Q: The target is ribosomal protein S27a, with this sequence: MTSLYKTFFETEPLDRPVPRPRLGGDPLHLWCKTTTGKTISLKVGLLYTVDNVKSVLQDKEGIPHDQQRLIYAGKQMEDGRTLSSYKVPNNATIHLALRLAGC

The starting minibinder is: GPAYLSDEEVARLREIIAIAKQSPDPAMREHVETLERAVRERRGGRRVEDAMIMIQVLLVEESDPEALRRVRRITEEYVALRRRRQ

Predicted starting complex, target first:
């Protein structure tokens, strides 16, 4: 006769799941400067797309991602491209500008 | 909104141009020229709006908060004028 207590308590892991592999690529830290003078620290990955970065900013700052324009090295970054495609280095500064109101 | 610019909208672009021309950054010149063309042709649109945004970004990089505040305020006035005509 098997012990129900042993089966019940031993079949459920109590620890956190093993972390998944980094799907966003090598880790990357960014400084994000707004045109209002605020600086935001971001922890992202080289394989993040630009729209993934906008989602991180939305979660952190409450800014809808469709209102965000991200600028690096004088160029607006396109949503479907990865940070690695723009050769964004670790600790880089990017700029966040908002779409003009009513536009 | 309409492609042509009203006198009030042109005046706002001229104010931004005056501030931006004081910048020593050669990257500013491209965006000033975009706004100057818009004033001459009296045509707005996405290219003008992008140039206005880039002027703000360059002013952030220069750490000139007074110029940035002025350009942001004038930009908001320009946008409000455009919205009233939509």
């Amino acid at each position: 006769m098997t012990s129900l207590y042993k089966t019940f308590f031993e079949t459920e892991p109590l620890d956190r799941p093993v972390p998944r592999p980094r799907l966003g690529g090598d880790p990357l830290h960014l400084w994000c400067k707004t045109t209002t003078g605020k600086t935001i620290s971001l922890k992202v990955g080289l394989l993040y797309t630009v729209d993934n970065v906008k989602s991180v900013l939305q979660d952190k700052e409450g800014i809808p991602h469709d209102q965000q324009r991200l600028i690096y090295a004088g160029k607006q970054m396109e949503d479907g491209r990865t940070l690695s495609s723009y050769k964004v280095p670790n600790n880089a500064t990017i700029h966040l500008a908002l779409r003009l109101a009513g536009c | 909104g309409p492609a042509y610019l009203s006198d009030e909208e042109v005046a706002r672009l001229r104010e931004i141009i005056a501030i931006a021309k004081q910048s020593p950054d050669p990257a500013m010149r491209e965006h000033v020229e975009t706004l100057e063309r818009a004033v001459r042709e009296r045509r707005g649109g996405r290219r003008v709006e992008d140039a206005m945004i880039m002027i703000q970004v360059l002013l952030v990089e220069e750490s000139d908060p007074e110029a940035l505040r002025r350009v942001r305020r004038i930009t908001e006035e320009y946008v409000a004028l455009r919205r009233r005509r939509q």

A: All structures and outcomes here are computed, so each verdict reflects a predicted interface rather than a measured affinity.

Q: The first candidate changes the binder's Val60 to Leu. In helix 3, this valine rests against the target's Lys33, Thr35 and His95. What happens?

A: Predicted affinity is far lower, and the starting design remains the template. No reliable bound arrangement emerges; the longer leucine may crowd a snug site.

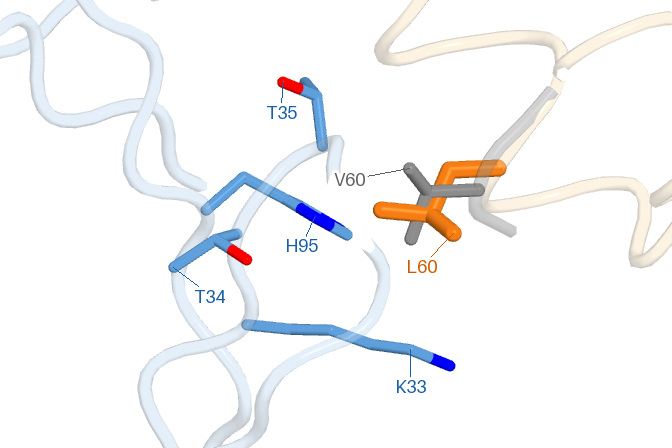
Val60 to Leu near the target's Lys33, Thr35 and His95, with the old side chain gray, the new one orange and target residues blue. Here and below, any dashes link polar atoms that lie close in one sampled model; the description keeps to bonds found in a majority of the models.

Q: What about Glu49 to Met, also in the binder's helix 3? The glutamate lies against the target's Leu100 and Cys103.

A: It underperforms in silico and is dropped. Its placement is uncertain, but losing an acid near the target's arginines could be the cost.

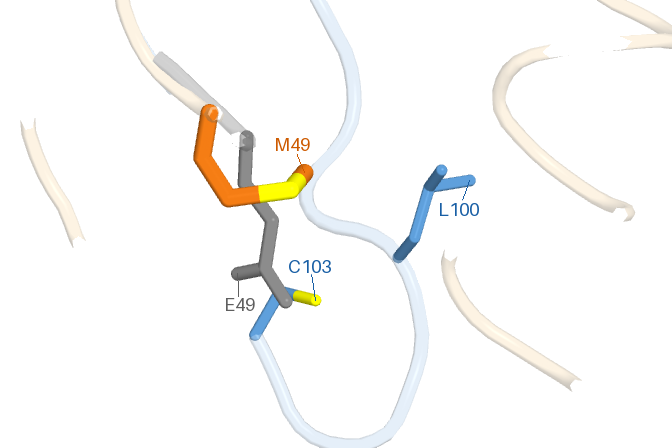
Glu49 to Met beside the target's Leu100 and Cys103.

Q: Another candidate combines Gln56 to Phe with Ala67 to Gln. The binder's Gln56, in helix 3, touches the target's Thr35, while its Ala67, in helix 4, has no steady contact.

A: The pair is predicted to weaken binding greatly, so the template stays. The complex cannot be modelled with confidence. A rigid ring may fit poorly against the target's Thr35, though either replacement could be responsible.

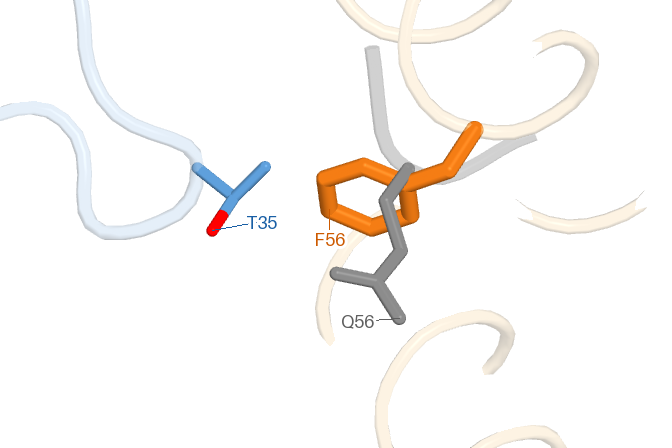
Gln56 to Phe next to the target's Thr35.

Q: How does Thr75 to Val fare? This threonine in the binder's helix 4 meets the target's Leu100.

A: It is far superior by the score and becomes the template. Valine keeps the contact while exchanging a hydroxyl for a methyl, which probably suits the nonpolar leucine. The binder's Gly45 gains a backbone-to-backbone hydrogen bond with the target's Cys103, and its Glu49 bonds to the backbone of the target's Leu100. The binder's Asp50 trades a salt bridge with the target's Arg69 for a hydrogen bond to the target's Gln76, and its Val60 leaves the target's Lys33.

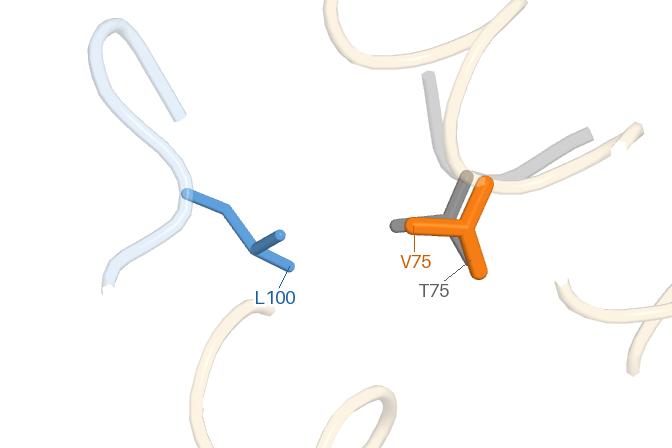
Thr75 to Val beside the target's Leu100.

Q: Suppose the binder takes Ala18 to Arg and Arg72 to Gln. Ala18, in helix 1, has no lasting contact; Arg72, in helix 4, leans on the target's Thr36.

A: Predicted affinity falls sharply, and neither is kept. The new arginine makes no steady contact, and the glutamine hydrogen-bonds to the backbone of the target's Thr35. The binder's Gly45, Ile53 and Gln56 lose contacts with the target's Cys103, Ala97 and Thr35, respectively, suggesting a wider shift that one new bond cannot offset.

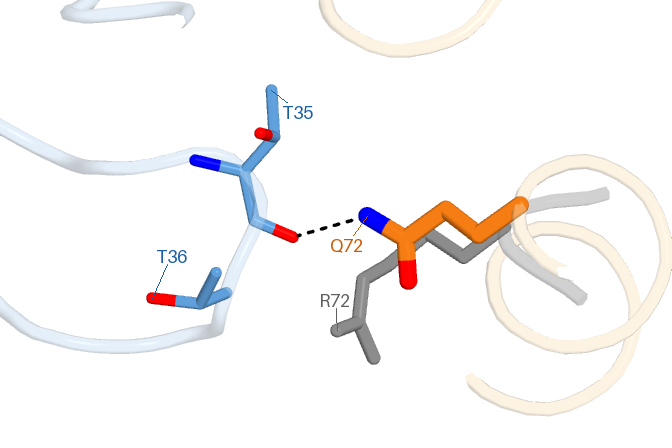
Arg72 to Gln near the target's Thr35 and Thr36.

Q: And Glu49 to Ser? The binder's glutamate now touches the target's Leu100 and Cys103 and hydrogen-bonds to that leucine's backbone.

A: This is predicted to impair binding, leaving the template unchanged. Serine touches only the leucine, and the binder's Gly45 and Arg83 lose backbone bonds to the target's Cys103 and Ala101. Given the methionine result, holding the target's tail probably takes both length and a polar tip here.

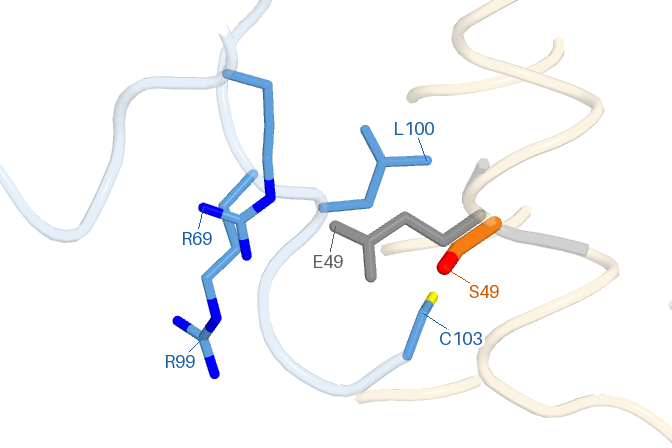
Glu49 to Ser among the target's Arg69, Arg99, Leu100 and Cys103.

Q: What does Pro2 to Leu do? This binder loop residue has no regular partner on the target.

A: The score is essentially unchanged, and the template stands. Leucine also stays clear of the target, which likely explains the tie, although the binder's Val60 regains the target's Lys33.

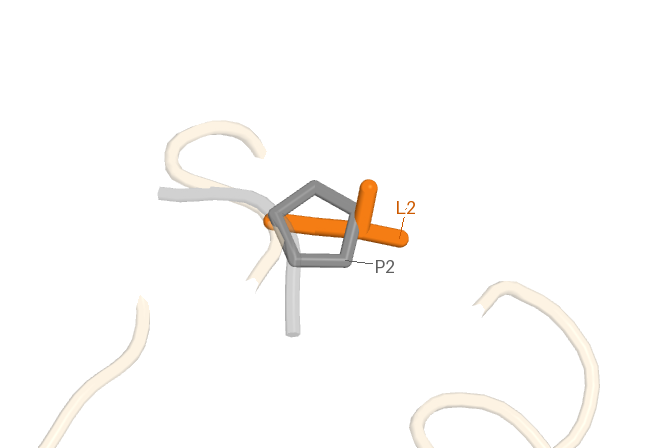
Pro2 to Leu, with no target residue near enough to draw.

Q: Consider Gln56 to Met with Ser63 to Gly. The binder's Gln56 touches the target's Thr35, and its Ser63 sits in a loop without steady contact.

A: This candidate outperforms the template in silico and replaces it. Methionine keeps the contact, glycine adds none, and the binder's Glu49 gains a salt bridge to the target's Arg99. A flexible, nonpolar chain may suit the threonine's methyl group, or glycine may relax the loop; the credit cannot be divided.

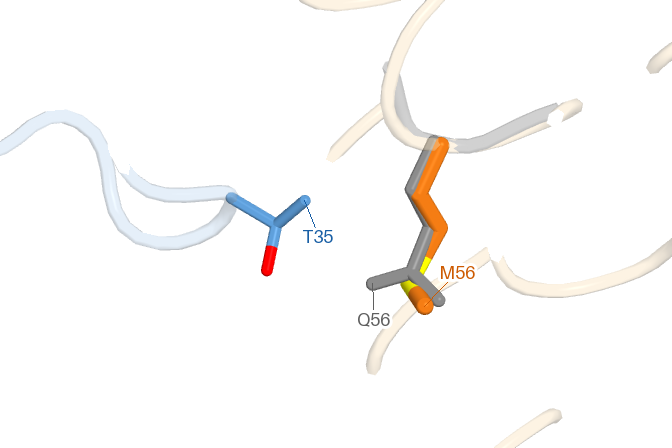
Gln56 to Met alongside the target's Thr35.

Q: What comes of Met54 to Lys with Gln86 to Ala? The binder's Met54, in helix 3, covers the target's Ile71 and Gly74. Its terminal Gln86 hydrogen-bonds to the backbone of the target's Gly102.

A: The candidate is far inferior by the score and is discarded. Lysine only grazes the methionine's partners, and alanine loses the bond. The binder's Ile53 picks up the target's Arg69, but its Asp50 and Met52 release the target's Gln76 and Leu100. Charge on a nonpolar patch is a plausible culprit, as is the missing bond.

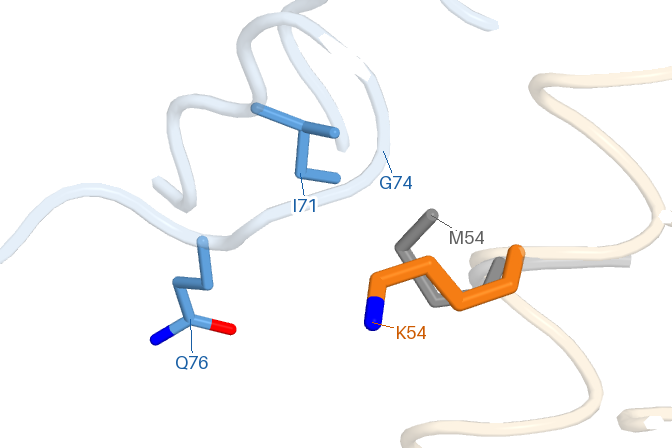
Met54 to Lys near the target's Ile71, Gly74 and Gln76.

Q: How about Ile53 to Trp with Val75 to Trp? Both binder residues touch the target's Leu100, and Ile53, in helix 3, also meets the target's Ala97.

A: Modelled affinity is much lower, so both are dropped. No trustworthy complex is predicted, perhaps because two bulky rings leave that leucine too little room.

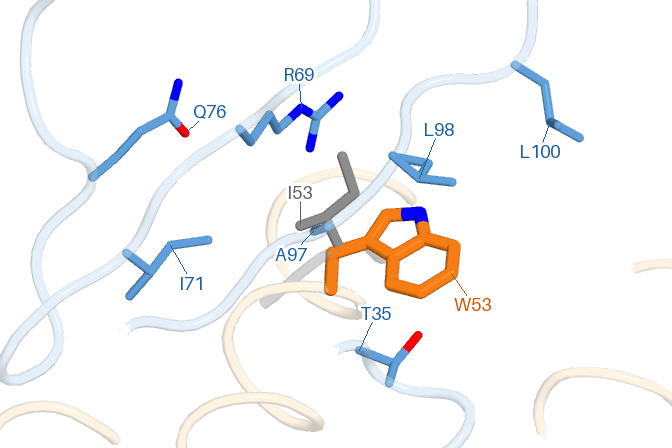
Ile53 to Trp amid target residues including Ile71, Ala97 and Leu100.

Q: Another pairing is Glu49 to Arg with Ile53 to Leu. The binder's Glu49 engages the target's Arg99, Leu100 and Cys103, while its Ile53 rests on the target's Ala97 and Leu100.

A: Binding is predicted to weaken severely, and the template holds. The binding position becomes uncertain. Reversing the charge could turn the salt bridge into repulsion, although leucine's different branching may also matter.

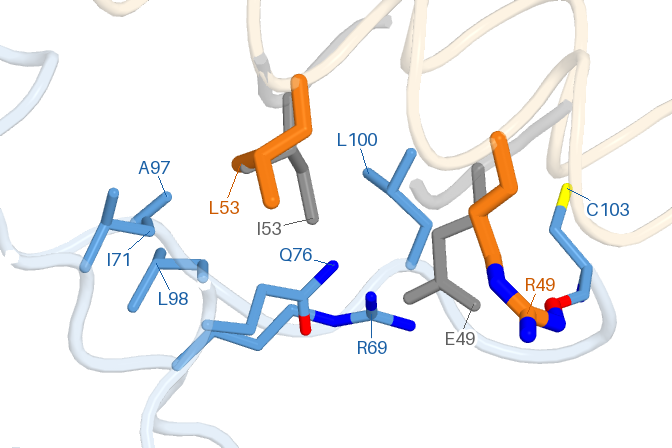
Glu49 to Arg and Ile53 to Leu near the target's Arg69, Ala97, Leu100 and Cys103.

Q: Take Glu61 to Asn with Arg72 to Met. The binder's Glu61, in helix 3, hydrogen-bonds to the target's His95, and its Arg72 contacts the target's Thr36.

A: It underperforms badly in silico and is set aside. There is no dependable structure to inspect. Asparagine may be too short to reach the histidine, but its effect cannot be separated from losing the arginine.

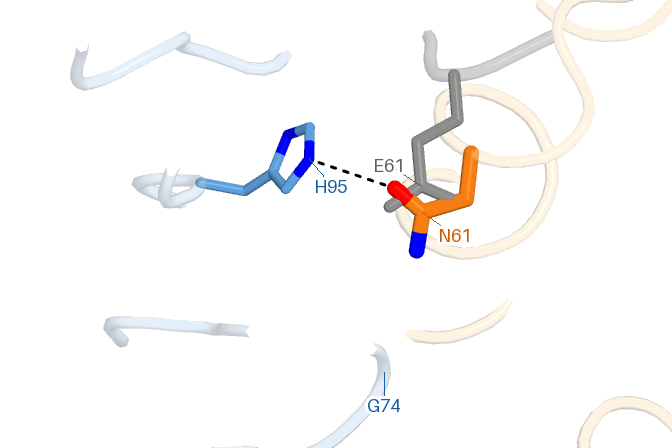
Glu61 to Asn near the target's Gly74 and His95.

Q: What of Glu49 to Asp with Arg83 to Asn? The binder's Glu49 forms its salt bridge and backbone bond with the target's Arg99 and Leu100. Its Arg83, in helix 4, bonds to the backbone of the target's Ala101.

A: The pair is predicted to impair binding heavily and is not adopted. Aspartate still touches the target's Leu100 and Cys103 but makes neither polar link, and asparagine merely brushes the target's Ala101 and Gly102. The binder's Arg72 and Arg82 gain backbone bonds to the target's Thr35 and Ala101, while its Gly45 and Met52 lose their contacts. Both new side chains may simply be too short.

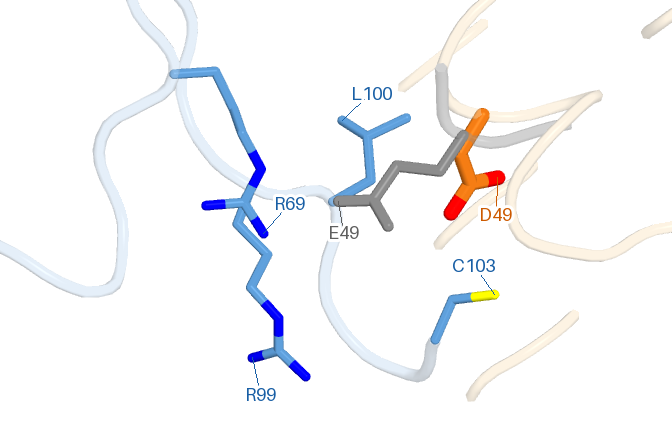
Glu49 to Asp among the target's Arg69, Arg99, Leu100 and Cys103.

Q: Does Glu30 to Arg matter? This residue in the binder's helix 2 has no persistent target contact.

A: Predicted affinity stays about level, and the template is retained. Arginine finds no partner either, so the charge here seems unimportant.

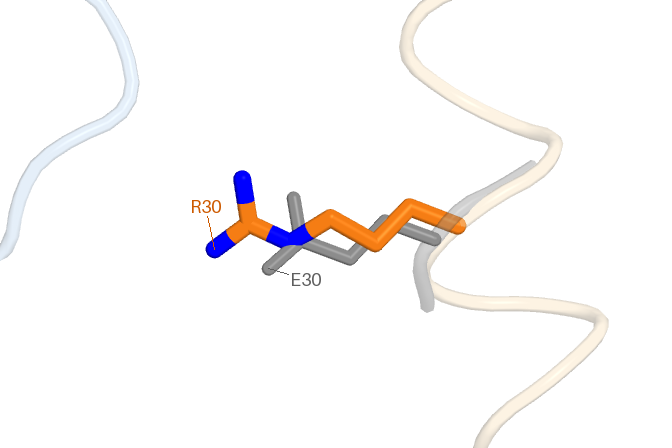
Glu30 to Arg, with no target residue within drawing range.

Q: And Val57 to Ile? In the binder's helix 3, this valine sits against the target's Ile71 and His95.

A: It is markedly inferior by the score, so valine stays. Isoleucine keeps both partners, but the binder's Met52 and Val60 lose the target's Leu100 and His95. The extra carbon may prop the helix away from the target's strands.

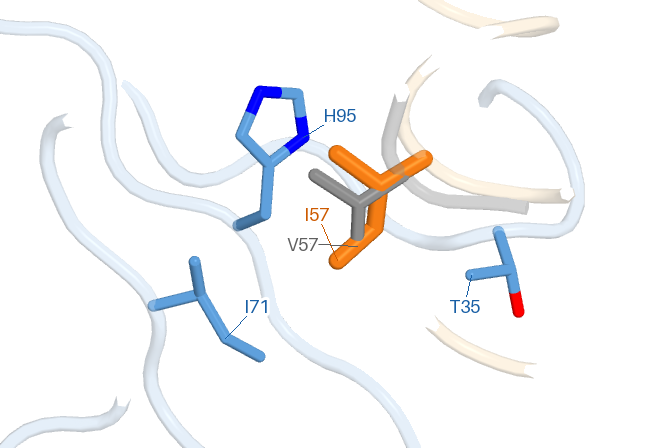
Val57 to Ile near the target's Thr35, Ile71 and His95.

Q: What follows from Arg46 to Lys with Val75 to Arg? The binder's Arg46, in helix 3, lies near the like-charged Arg69 of the target, and its Val75 touches the target's Leu100.

A: Predicted affinity is lower, and neither is carried forward. Lysine has no steady contact, while the new arginine touches the target's Leu100 and bonds to the backbone of the target's Leu98. Despite some added packing elsewhere, the binder's Gly45 and Glu49 lose their backbone bonds to the target's tail. A long, charged chain at position 75 may displace that tail, though the replacements are not separated.

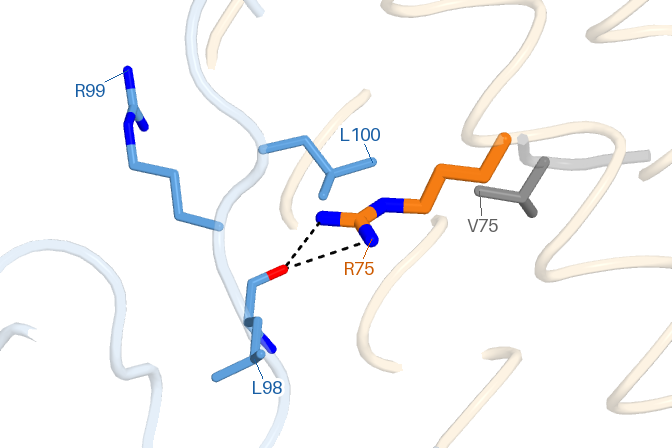
Val75 to Arg beside the target's Leu98, Arg99 and Leu100.

Q: How does Tyr78 to Trp with Gln86 to Leu compare? The binder's Tyr78, in helix 4, touches the target's Cys103, and its Gln86 bonds to the backbone of the target's Gly102.

A: The combination is predicted to weaken binding substantially and is rejected. Tryptophan has no steady contact, and leucine, unable to hydrogen-bond through its side chain, only skims the glycine. The binder's Gly45 and Arg82 lose their bonds to the target's Cys103, and its Glu49 loses the salt bridge. Either replacement might loosen the tail.

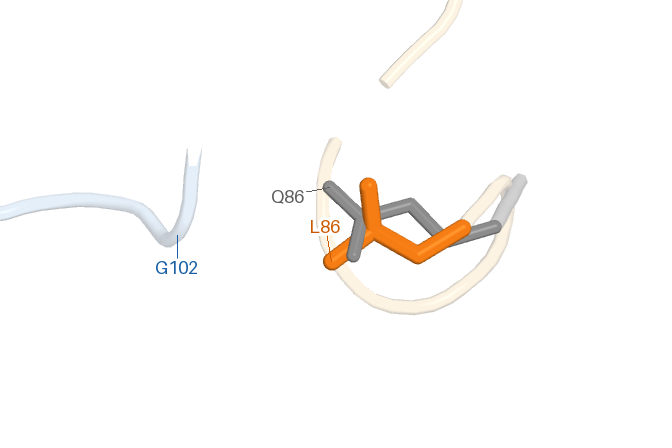
Gln86 to Leu next to the target's Gly102.

Q: Which design comes out best overall?

A: The template carrying Thr75 to Val, Gln56 to Met and Ser63 to Gly is far superior to the start by the score, with a confidently modelled interface. Its sequence is: GPAYLSDEEVARLREIIAIAKQSPDPAMREHVETLERAVRERRGGRRVEDAMIMIMVLLVEEGDPEALRRVRRIVEEYVALRRRRQ

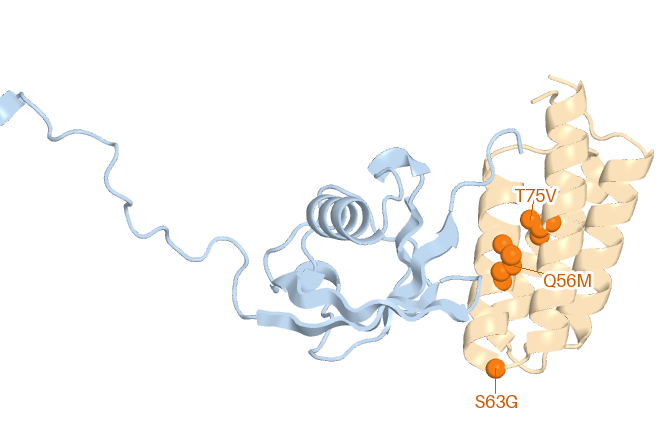
The whole final complex, with the target pale blue, the binder pale orange and side chains that differ from the start as orange spheres.

Q: What does this target want from a binder?

A: The predictions favor close nonpolar packing against the target's strands. That means valines at binder positions 57 and 60, near the target's Ile71 and His95, where even one more carbon is costly. The target's Leu100 favors nonpolar neighbors too: the binder's Met52, Ile53, Val79 and especially Val75, the clearest single gain.

The target's tail, from Arg99 to Cys103, favors polar partners with reach. The binder's Glu49 supplies a salt bridge and a backbone bond, and no replacement tried there does as well. The binder's Gly45, Arg82, Arg83 and Gln86 add further bonds to the tail's backbone.

Support for the binder's Met54, Met56, Glu61, Arg72 and Tyr78 is less certain, since they change only in pairs. Overall, the predictions argue against bulky rings in tight sites, charges on nonpolar patches and shortened side chains facing the tail, while changes at the binder's outlying positions 2 and 30 make little difference.